# Minibinder substitutions against a Cytophagales sigma-24 subunit

The target was an ECF-subfamily RNA polymerase sigma-24 subunit from Cytophagales, or possibly one domain of it.

Target sequence: MLFRRKSTFTDNDLLSVIEACRGNDVRAQRTLFRQYYSYAKSICLRYMANVDEADDVLNESFLKVFQHLGSYDSALPFKAWLRTIVVNTAISYHRKYHKLDTISATPANPAHTPPDVANTDETVVDRLSADEILSLVQQLPPVPRTVFMMHVVDGYSLREVADSLNANEATVRSHFLRARLRLQELVTMAHRSSHPQSSSRYYD

Starting binder: EEEEDEEERKKKLKKLKKLLQKMRKRIIRNLVLFALYDPYDDDGDEDGDTSSSESFQKSMNEIIDLLFDAMDIVDQQLQ

Folding the sequences together gives this model.
């Protein structure tokens, strides 16, 4: 026998909205979705290559939110709890639909030093726009990209990344190093493409 | 008169939201660049204080969350 409790909540009181959502109040569920939509979608867009996949992950994430609100500890920040669900949903989506290589696989020889990016050049860094840098991140393979984005942008320690991905911490560090080295190469190549005449005059 | 003021207010709020989105994008850009060219090596800093790089990343992530809080306020005012 199923019944639904009639609940009262105030849109400005997060705890009241969450309690109403725990009672399966559809109005409260719509309110919570609306209030956190932009936050959750911005996270999805960091992990998914296209908008359609980001929307799929977003919708699946909110289904999981409503299914697991009973286990949410309201003494903890809700945005942090939500971010964990969204990131884990994105990881699961990659494993399911992109045949993600096993995260436990260790890349060969992570100590390799990139040739042209060993020296820091601040003028290279200063010439690329935010959109250009973000587009280069999207060129990474899914595993190194996920590790890089979790650590750098979403603030997970590499140990926390390993725990979230059920992977060895050394393997995660190897993926992070590979992502970093590859991005350094991509940034250097993008800078040379932006200023080709300066480079060719040097060698004439 | 009242509708004209409301329309002007919404235009200002949409402008503010776009600025907040640009600020967030700039912070993410800087986090990426910091991660690429930070001289601190995770595997080589047992002798020193490792907390400055992690503190910087945590502070930037907190600012990203504050920018979303500000955008939520703007969205509430646009309703």
């Amino acid at each position: 026998m199923l019944f639904r409790r009639k609940s009262t909540f105030t849109d400005n009181d997060l705890l009241s909205v969450i309690e109403a959502c725990r009672g399966n109040d559809v109005r409260a569920q719509r309110t919570l979705f609306r209030q956190y939509y932009s936050y959750a979608k911005s996270i999805c867009l960091r992990y998914m290559a296209n908008v359609d996949e980001a929307d799929d992950v977003l919708n699946e994430s909110f289904l999981k939110v409503f299914q697991h609100l009973g286990s949410y500890d309201s003494a903890l920040p809700f945005k942090a709890w939500l971010r964990t669900i969204v990131v884990n949903t994105a990881i699961s989506y990659h494993r399911k639909y992109h045949k993600l290589d096993t995260i436990s696989a260790t890349p060969a020889n992570p100590a390799h030093t990139p040739p042209d990016v060993a020296n820091t050049d601040e003028t290279v860094v200063d010439r690329l726009s935010a959109d250009e840098i973000l587009s280069l991140v999207q060129q990474l393979p899914p595993v190194p990209r996920t590790v890089f984005m979790m650590h750098v942008v979403d603030g997970y320690s590499l140990r926390e990344v390993a725990d979230s991905l059920n992977a060895n911490e050394a393997t995660v560090r190897s993926h992070f190093l590979r992502a970093r080295l590859r991005l350094q190469e991509l940034v250097t190549m993008a800078h040379r493409s932006s200023h080709p005449q300066s480079s060719s005059r040097y060698y004439d | 008169e009242e509708e004209e003021d409301e329309e002007e207010r919404k235009k200002k709020l949409k402008k503010l939201k776009k600025l907040l989105q640009k600020m967030r994008k700039r912070i993410i850009r800087n986090l990426v660049l910091f991660a690429l060219y930070d001289p601190y090596d995770d595997d080589g800093d047992e002798d020193g204080d490792t907390s400055s790089s992690e503190s910087f990343q945590k502070s930037m992530n907190e600012i990203i969350d504050l920018l979303f809080d500000a955008m939520d306020i703007v969205d509430q005012q646009l309703q």

All structures and effects on binding described here were predicted by computation, not measured in a laboratory.

## Helix 1 and its neighbours

Trial 1 made R29Q and V32T in the binder's helix 1. R29 had hydrogen-bonded to the backbone of target V125 and L128, while V32 rested against target I133, V137 and F148. Predicted affinity decreased. The variant could not be placed reliably, but glutamine may have lacked reach, and threonine's hydroxyl may have suited the hydrophobic patch poorly.

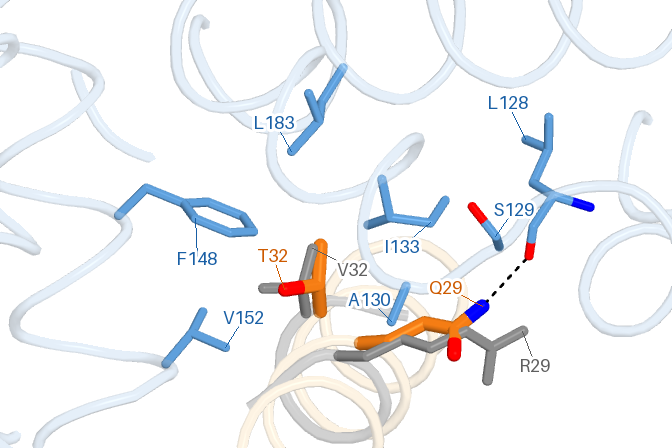
R29Q and V32T near target L128, I133 and F148, with old side chains gray, new ones orange and target residues blue. Throughout, dashed lines are the polar contacts of just the one model drawn; the text goes by what most predictions agree on, which may be fewer bonds.

Trial 2 combined I28T, R29E, D38N and F68I. Alongside R29's backbone bonds, I28 had touched target V153, D38 had bonded through its backbone to target R180, and F68 had met target Y39 and S42. This was a poorer predicted binder. Its position was uncertain, although repulsion between the new glutamate and target D131 was one possible cause.

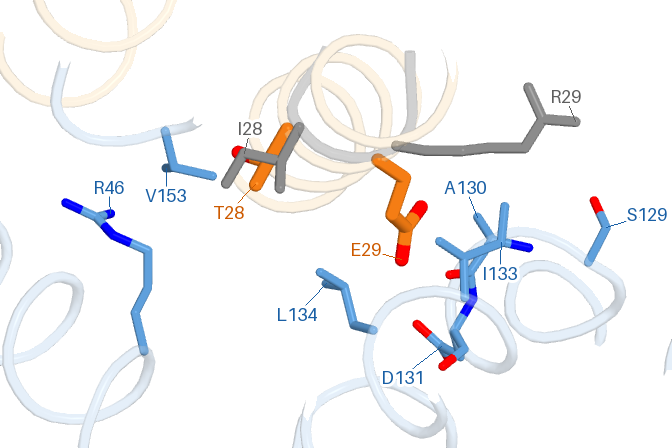
R29E and I28T with target A130, D131, I133 and V153.

Trial 3 made Q57K in helix 2, where the glutamine had only grazed target H151. Predicted affinity was essentially unchanged, and the starting design remained the current lead. Lysine brushed the same histidine, apparently finding no partner for its charge.

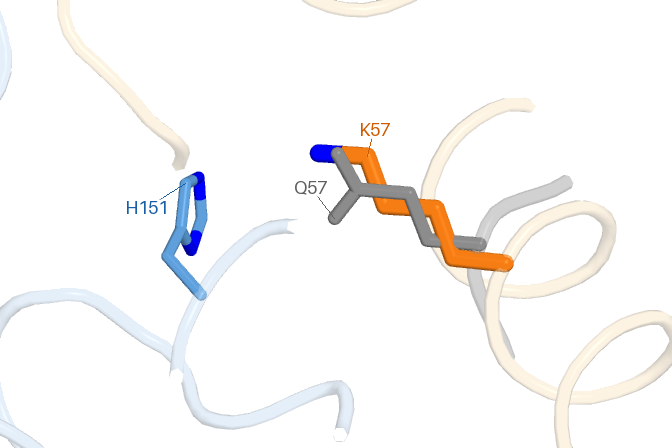
Q57K beside target H151.

Trial 4 introduced K25P, L33V, D42L and Q79L. K25 had formed a salt bridge with target D131, L33 had touched target V125 and I133, and Q79 had hydrogen-bonded to target R34. D42 had no regular partner. Predicted affinity decreased. No dependable arrangement emerged, though proline could have distorted helix 1.

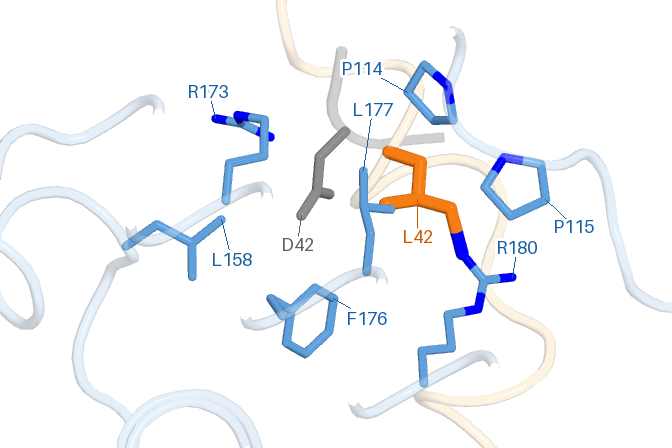
D42L with target L158, R173, F176 and R180.

## Around the end of helix 1

Trial 5 made K25R, L31I, L36V and D69A. K25 and D69 had formed salt bridges with target D131 and K79, respectively, and L31 had skimmed target V152 and V153. L36 had nestled among target F148, R180, L183 and Q184. The result was a poorer predicted binder. Its contacts were unresolved, but alanine could not have kept the salt bridge to target K79, a plausible cost.

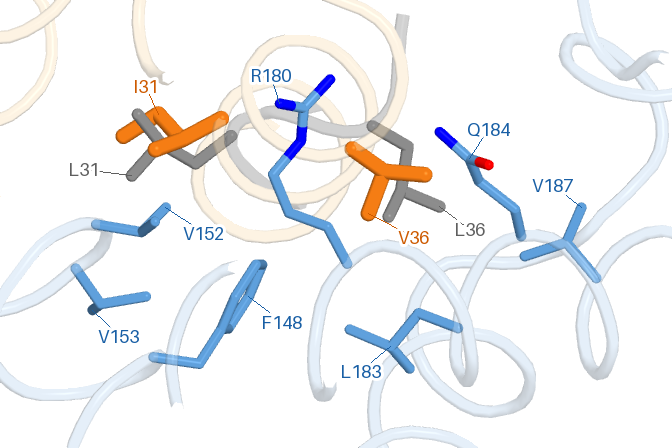
L36V and L31I among target F148, V152, V153 and L183.

Trial 6 brought together R29M, L36Y, Y37S and Q57T. R29 and L36 had engaged the patches around target I133 and F148, whereas Y37 lightly touched target Q184 and V187, and Q57 grazed target H151. Predicted affinity decreased sharply. With no trustworthy placement, the causes could only be inferred: methionine lacked arginine's hydrogen-bond donors, and tyrosine may have crowded its site.

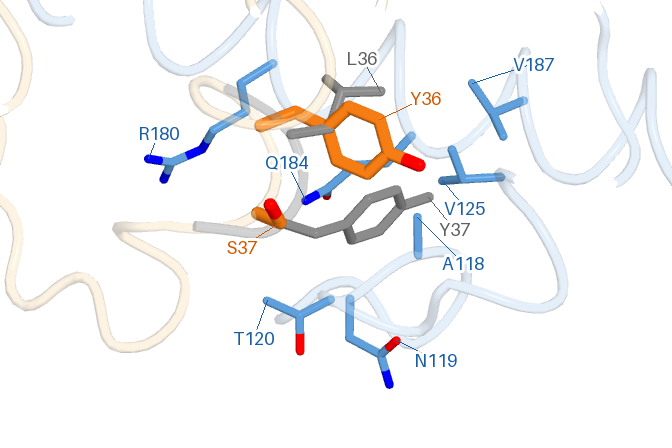
L36Y and Y37S near target V125, R180, Q184 and V187.

Trial 7 paired L36V with I64L. L36 had reached target F148, while I64 had no consistent contact. Predicted affinity stayed about level, and neither substitution was kept. V36 lost target F148 but still touched target L183 and Q184, and its backbone still bonded to target R180 and Q184. Binder L64 brushed target V153, and binder Q57 gained hydrogen bonds to the backbone of target H151 and V152. A smaller aliphatic residue thus seemed tolerable at 36, pointing to the other substitutions in trial 5.

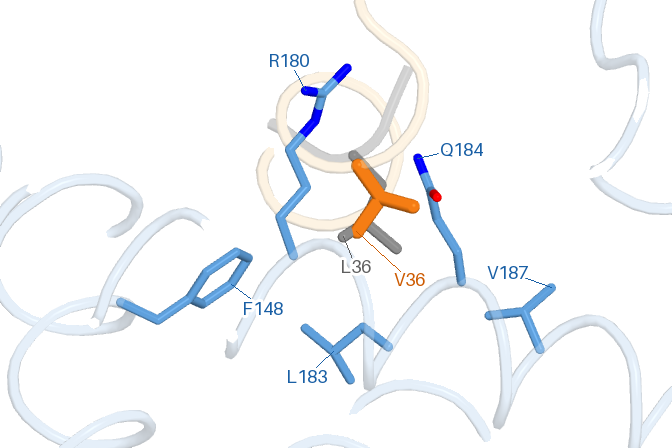
L36V with target F148, R180, L183 and Q184.

## Along the face of helix 1

Trial 8 made R24L, replacing an arginine in marginal contact with target S42. The variant was neither a better nor a poorer predicted binder and was set aside. Leucine found no stable partner, suggesting that this position contributed little in the starting design.

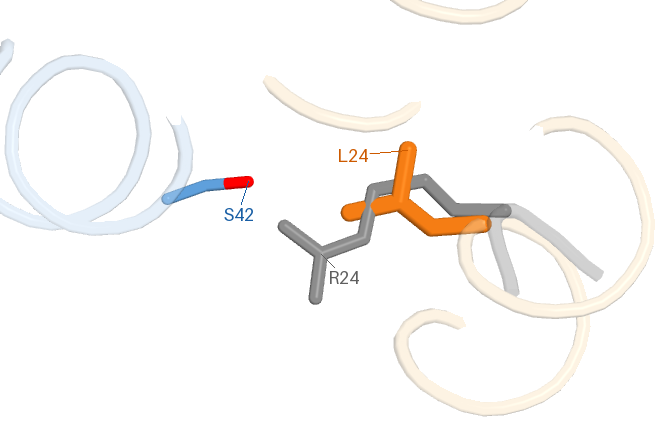
R24L beside target S42.

Trial 9 combined L31M and L36R. L31 had sat at the edge of target V152 and V153, and L36 against target F148, R180, L183 and Q184. This was a far poorer predicted binder. Its geometry was unreliable, but arginine would probably have forced a positive charge into a largely nonpolar site next to target R180.

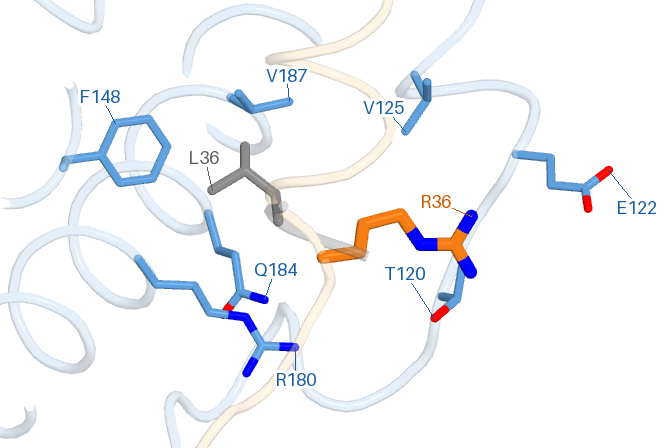
L36R, with the variant overlaid on the earlier design's pose, near target F148, R180 and Q184.

Trial 10 made L31F, A35Q, D38Q and F68N. A35 had fitted against target F148 and V152, with binder L31 nearby. The backbones of A35 and D38 had bonded to target R180, and F68 had touched target Y39 and S42. Predicted affinity decreased. New contacts could not be assigned, although glutamine may have been too large and polar for alanine's place.

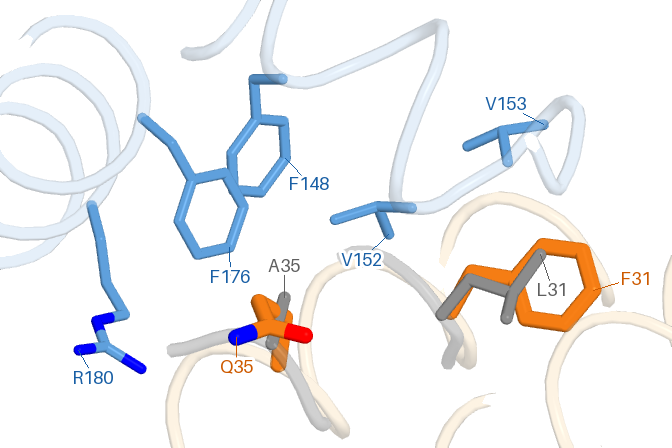
A35Q and L31F with target F148, V152, V153 and R180.

## Across both helices

Trial 11 paired V32I with D72I. V32 had contacted target I133, V137 and F148, while D72, on helix 2, scarcely reached target Q35 and K79. Predicted affinity increased greatly, and this variant became the current lead. I32 retained target I133 and F148, and I72 settled against target Y36 and K79. Binder Q76 also met target Q35, and binder Q57 bonded to the backbone of target H151. Exchanging a poorly engaged carboxylate for a hydrophobic contact was a plausible explanation, but neither substitution was tested alone.

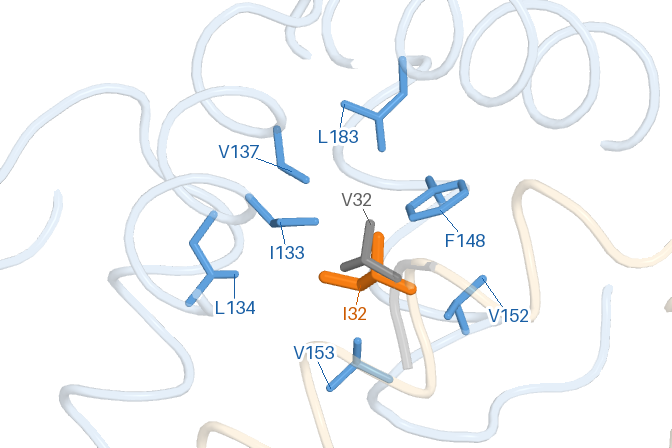
V32I among target I133, V137 and F148.

## Helix 2 near target Y39 and K79

Trial 12 made F68N alone, removing the ring that had leaned on target Y39 and S42. The variant was a better predicted binder and became the current lead. N68 kept contact with target Y39, and binder R24 no longer lay close to the likewise positive target R46. The smaller residue may have allowed an adjustment that eased this repulsion. The same substitution had been part of trial 10, where its companions or the earlier background may have masked the benefit.

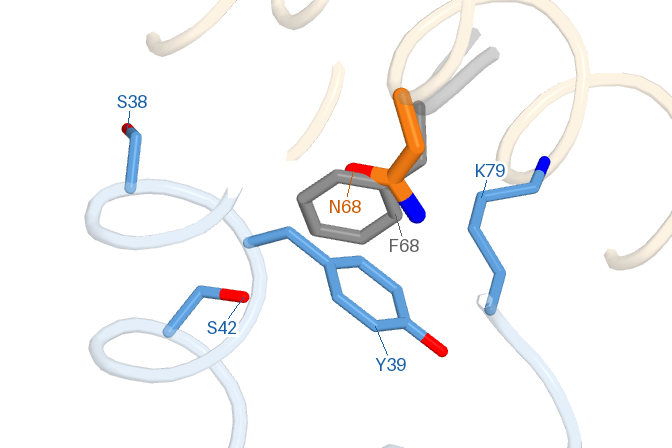
F68N near target S38, Y39, S42 and K79.

Trial 13 made D65Y. In the current lead, D65 had held target K79 through a salt bridge and a backbone hydrogen bond. Predicted affinity decreased. Tyrosine preserved the backbone bond and lay against the lysine, but that contact apparently could not replace the charge pairing.

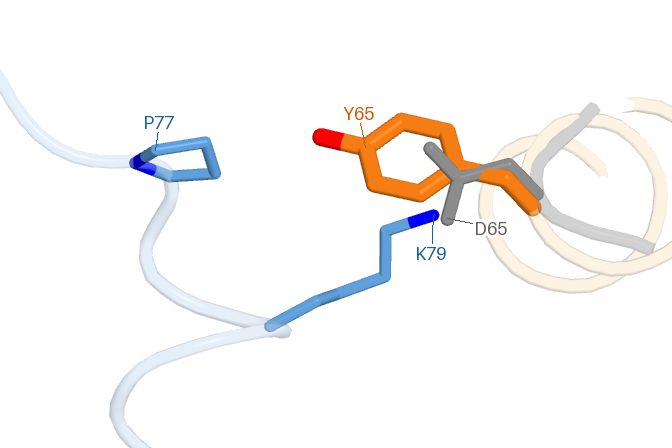
D65Y with target P77 and K79.

Trial 14 introduced Y37L, I72E, D75N and Q76L. Y37 had rested on target V125 and Q184, I72 on target Y36 and K79, and both D75 and Q76 on target Q35. A much poorer predicted binder resulted. E72 touched target Q35 and Y36, and L76 kept target Q35, but L37 disengaged and N75 only skimmed target S38. Binder D65 lost its salt bridge and binder A35 lost target F148, although backbone hydrogen bonds formed elsewhere. Returning an acid to position 72 may have hurt, but its effect was not isolated.

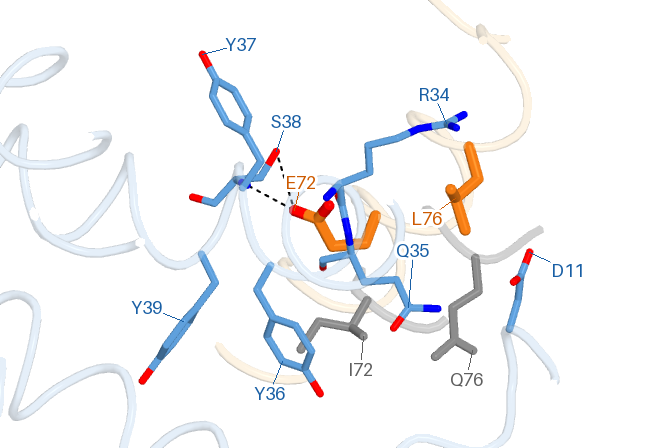
I72E and Q76L with target R34, Q35, Y36 and Y39.

Trial 15 made N68R at the asparagine that had touched target Y39. Predicted affinity decreased steeply. Arginine made no lasting contact, the binder shifted, and its D65 and D69 both lost their salt bridges to target K79. A long, positive side chain near that lysine probably disturbed a site better suited to a compact, neutral one.

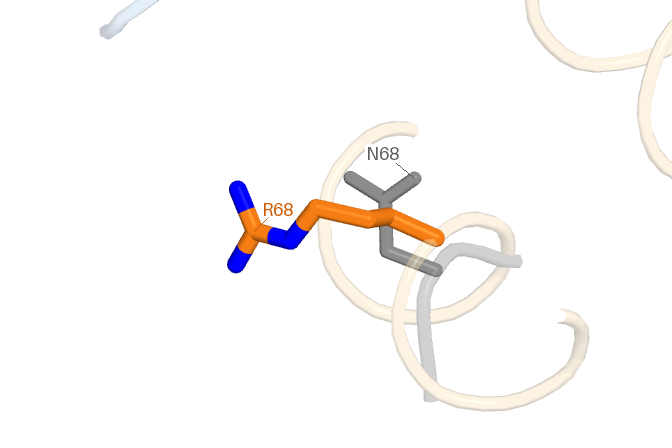
N68R, with the old binder overlaid on the new pose and no target residue near enough to draw.

## Both helices near target A130, V152 and Q35

Trial 16 combined K25A, R26W, S53F and D75A. K25 had touched target A130 and L134 and formed a salt bridge with target D131. R26 had grazed target A130, S53 had no regular partner, and D75 had met target Q35. Predicted affinity increased, making this the current lead. F53 now lay against target V152, A75 kept target Q35, and A25 and W26 only brushed target A130. Binder R24 gained hydrogen bonds to target S38 and contact with target S42. These additions may have outweighed the lost salt bridge, though no single substitution could be credited.

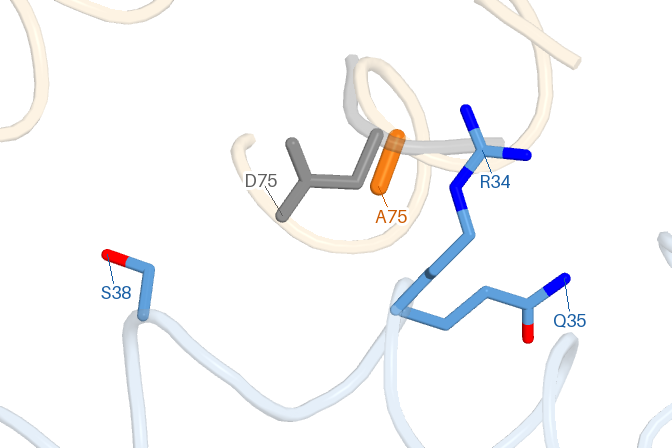
D75A beside target R34, Q35 and S38.

Trial 17 made R29K. The arginine had bonded to the backbone of target V125 and L128 while lying along target A130 and I133. Predicted affinity hardly changed, so arginine stayed. Lysine covered the same surface and bonded to the backbone of target D126 and L128, although binder L33 lost target I133. Either long, positive hydrogen-bond donor seemed able to fill this role.

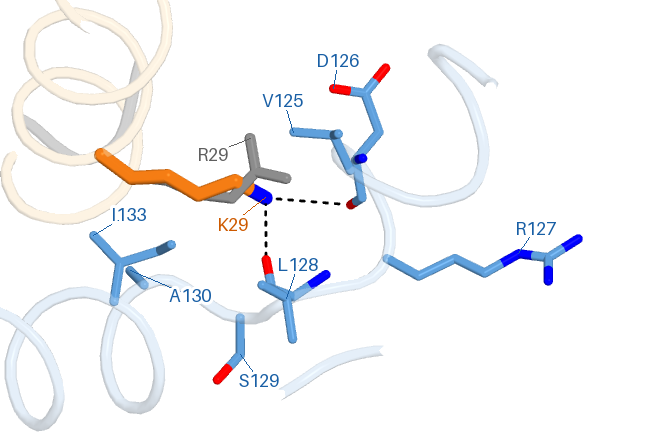
R29K with target V125, D126, L128, A130 and I133.

## The whole interface

The best design came from trial 16 and was a far better predicted binder than the start, with a confidently modelled interface. It carried K25A, R26W, V32I, S53F, F68N, D72I and D75A.

Final binder: EEEEDEEERKKKLKKLKKLLQKMRAWIIRNLILFALYDPYDDDGDEDGDTSSFESFQKSMNEIIDLLNDAMIIVAQQLQ

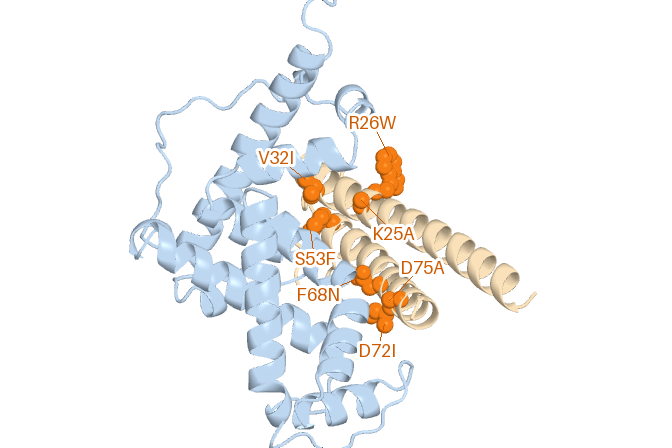
The final complex, with the target pale blue, the binder pale orange and side chains that differ from the start as orange spheres.

On binder helix 1, the predictions favored aliphatic residues at 28, 32, 33, 35 and 36, facing target I133, F148, V152, V153 and L183. Alanine at 35 and leucine at 36 fitted while their backbones bonded to target R180, and valine at 36 appeared tolerable. Position 29 suited arginine or lysine, which could reach the target backbone around L128.

On binder helix 2, they favored aspartates at 65 and 69 to pair with target K79, and a compact, neutral asparagine at 68 against target Y39. Isoleucine at 72 against target Y36 and phenylalanine at 53 against target V152 accompanied increases in predicted affinity, though only in combinations.

The clearest things to avoid were arginine at 68 and trading the charge at 65 for an aromatic ring, each tested alone. Less certainly, the predictions argued against proline within helix 1, polar residues at 32 or 35, tyrosine or arginine at 36, losing the positive charge at 29, and an acid at 72.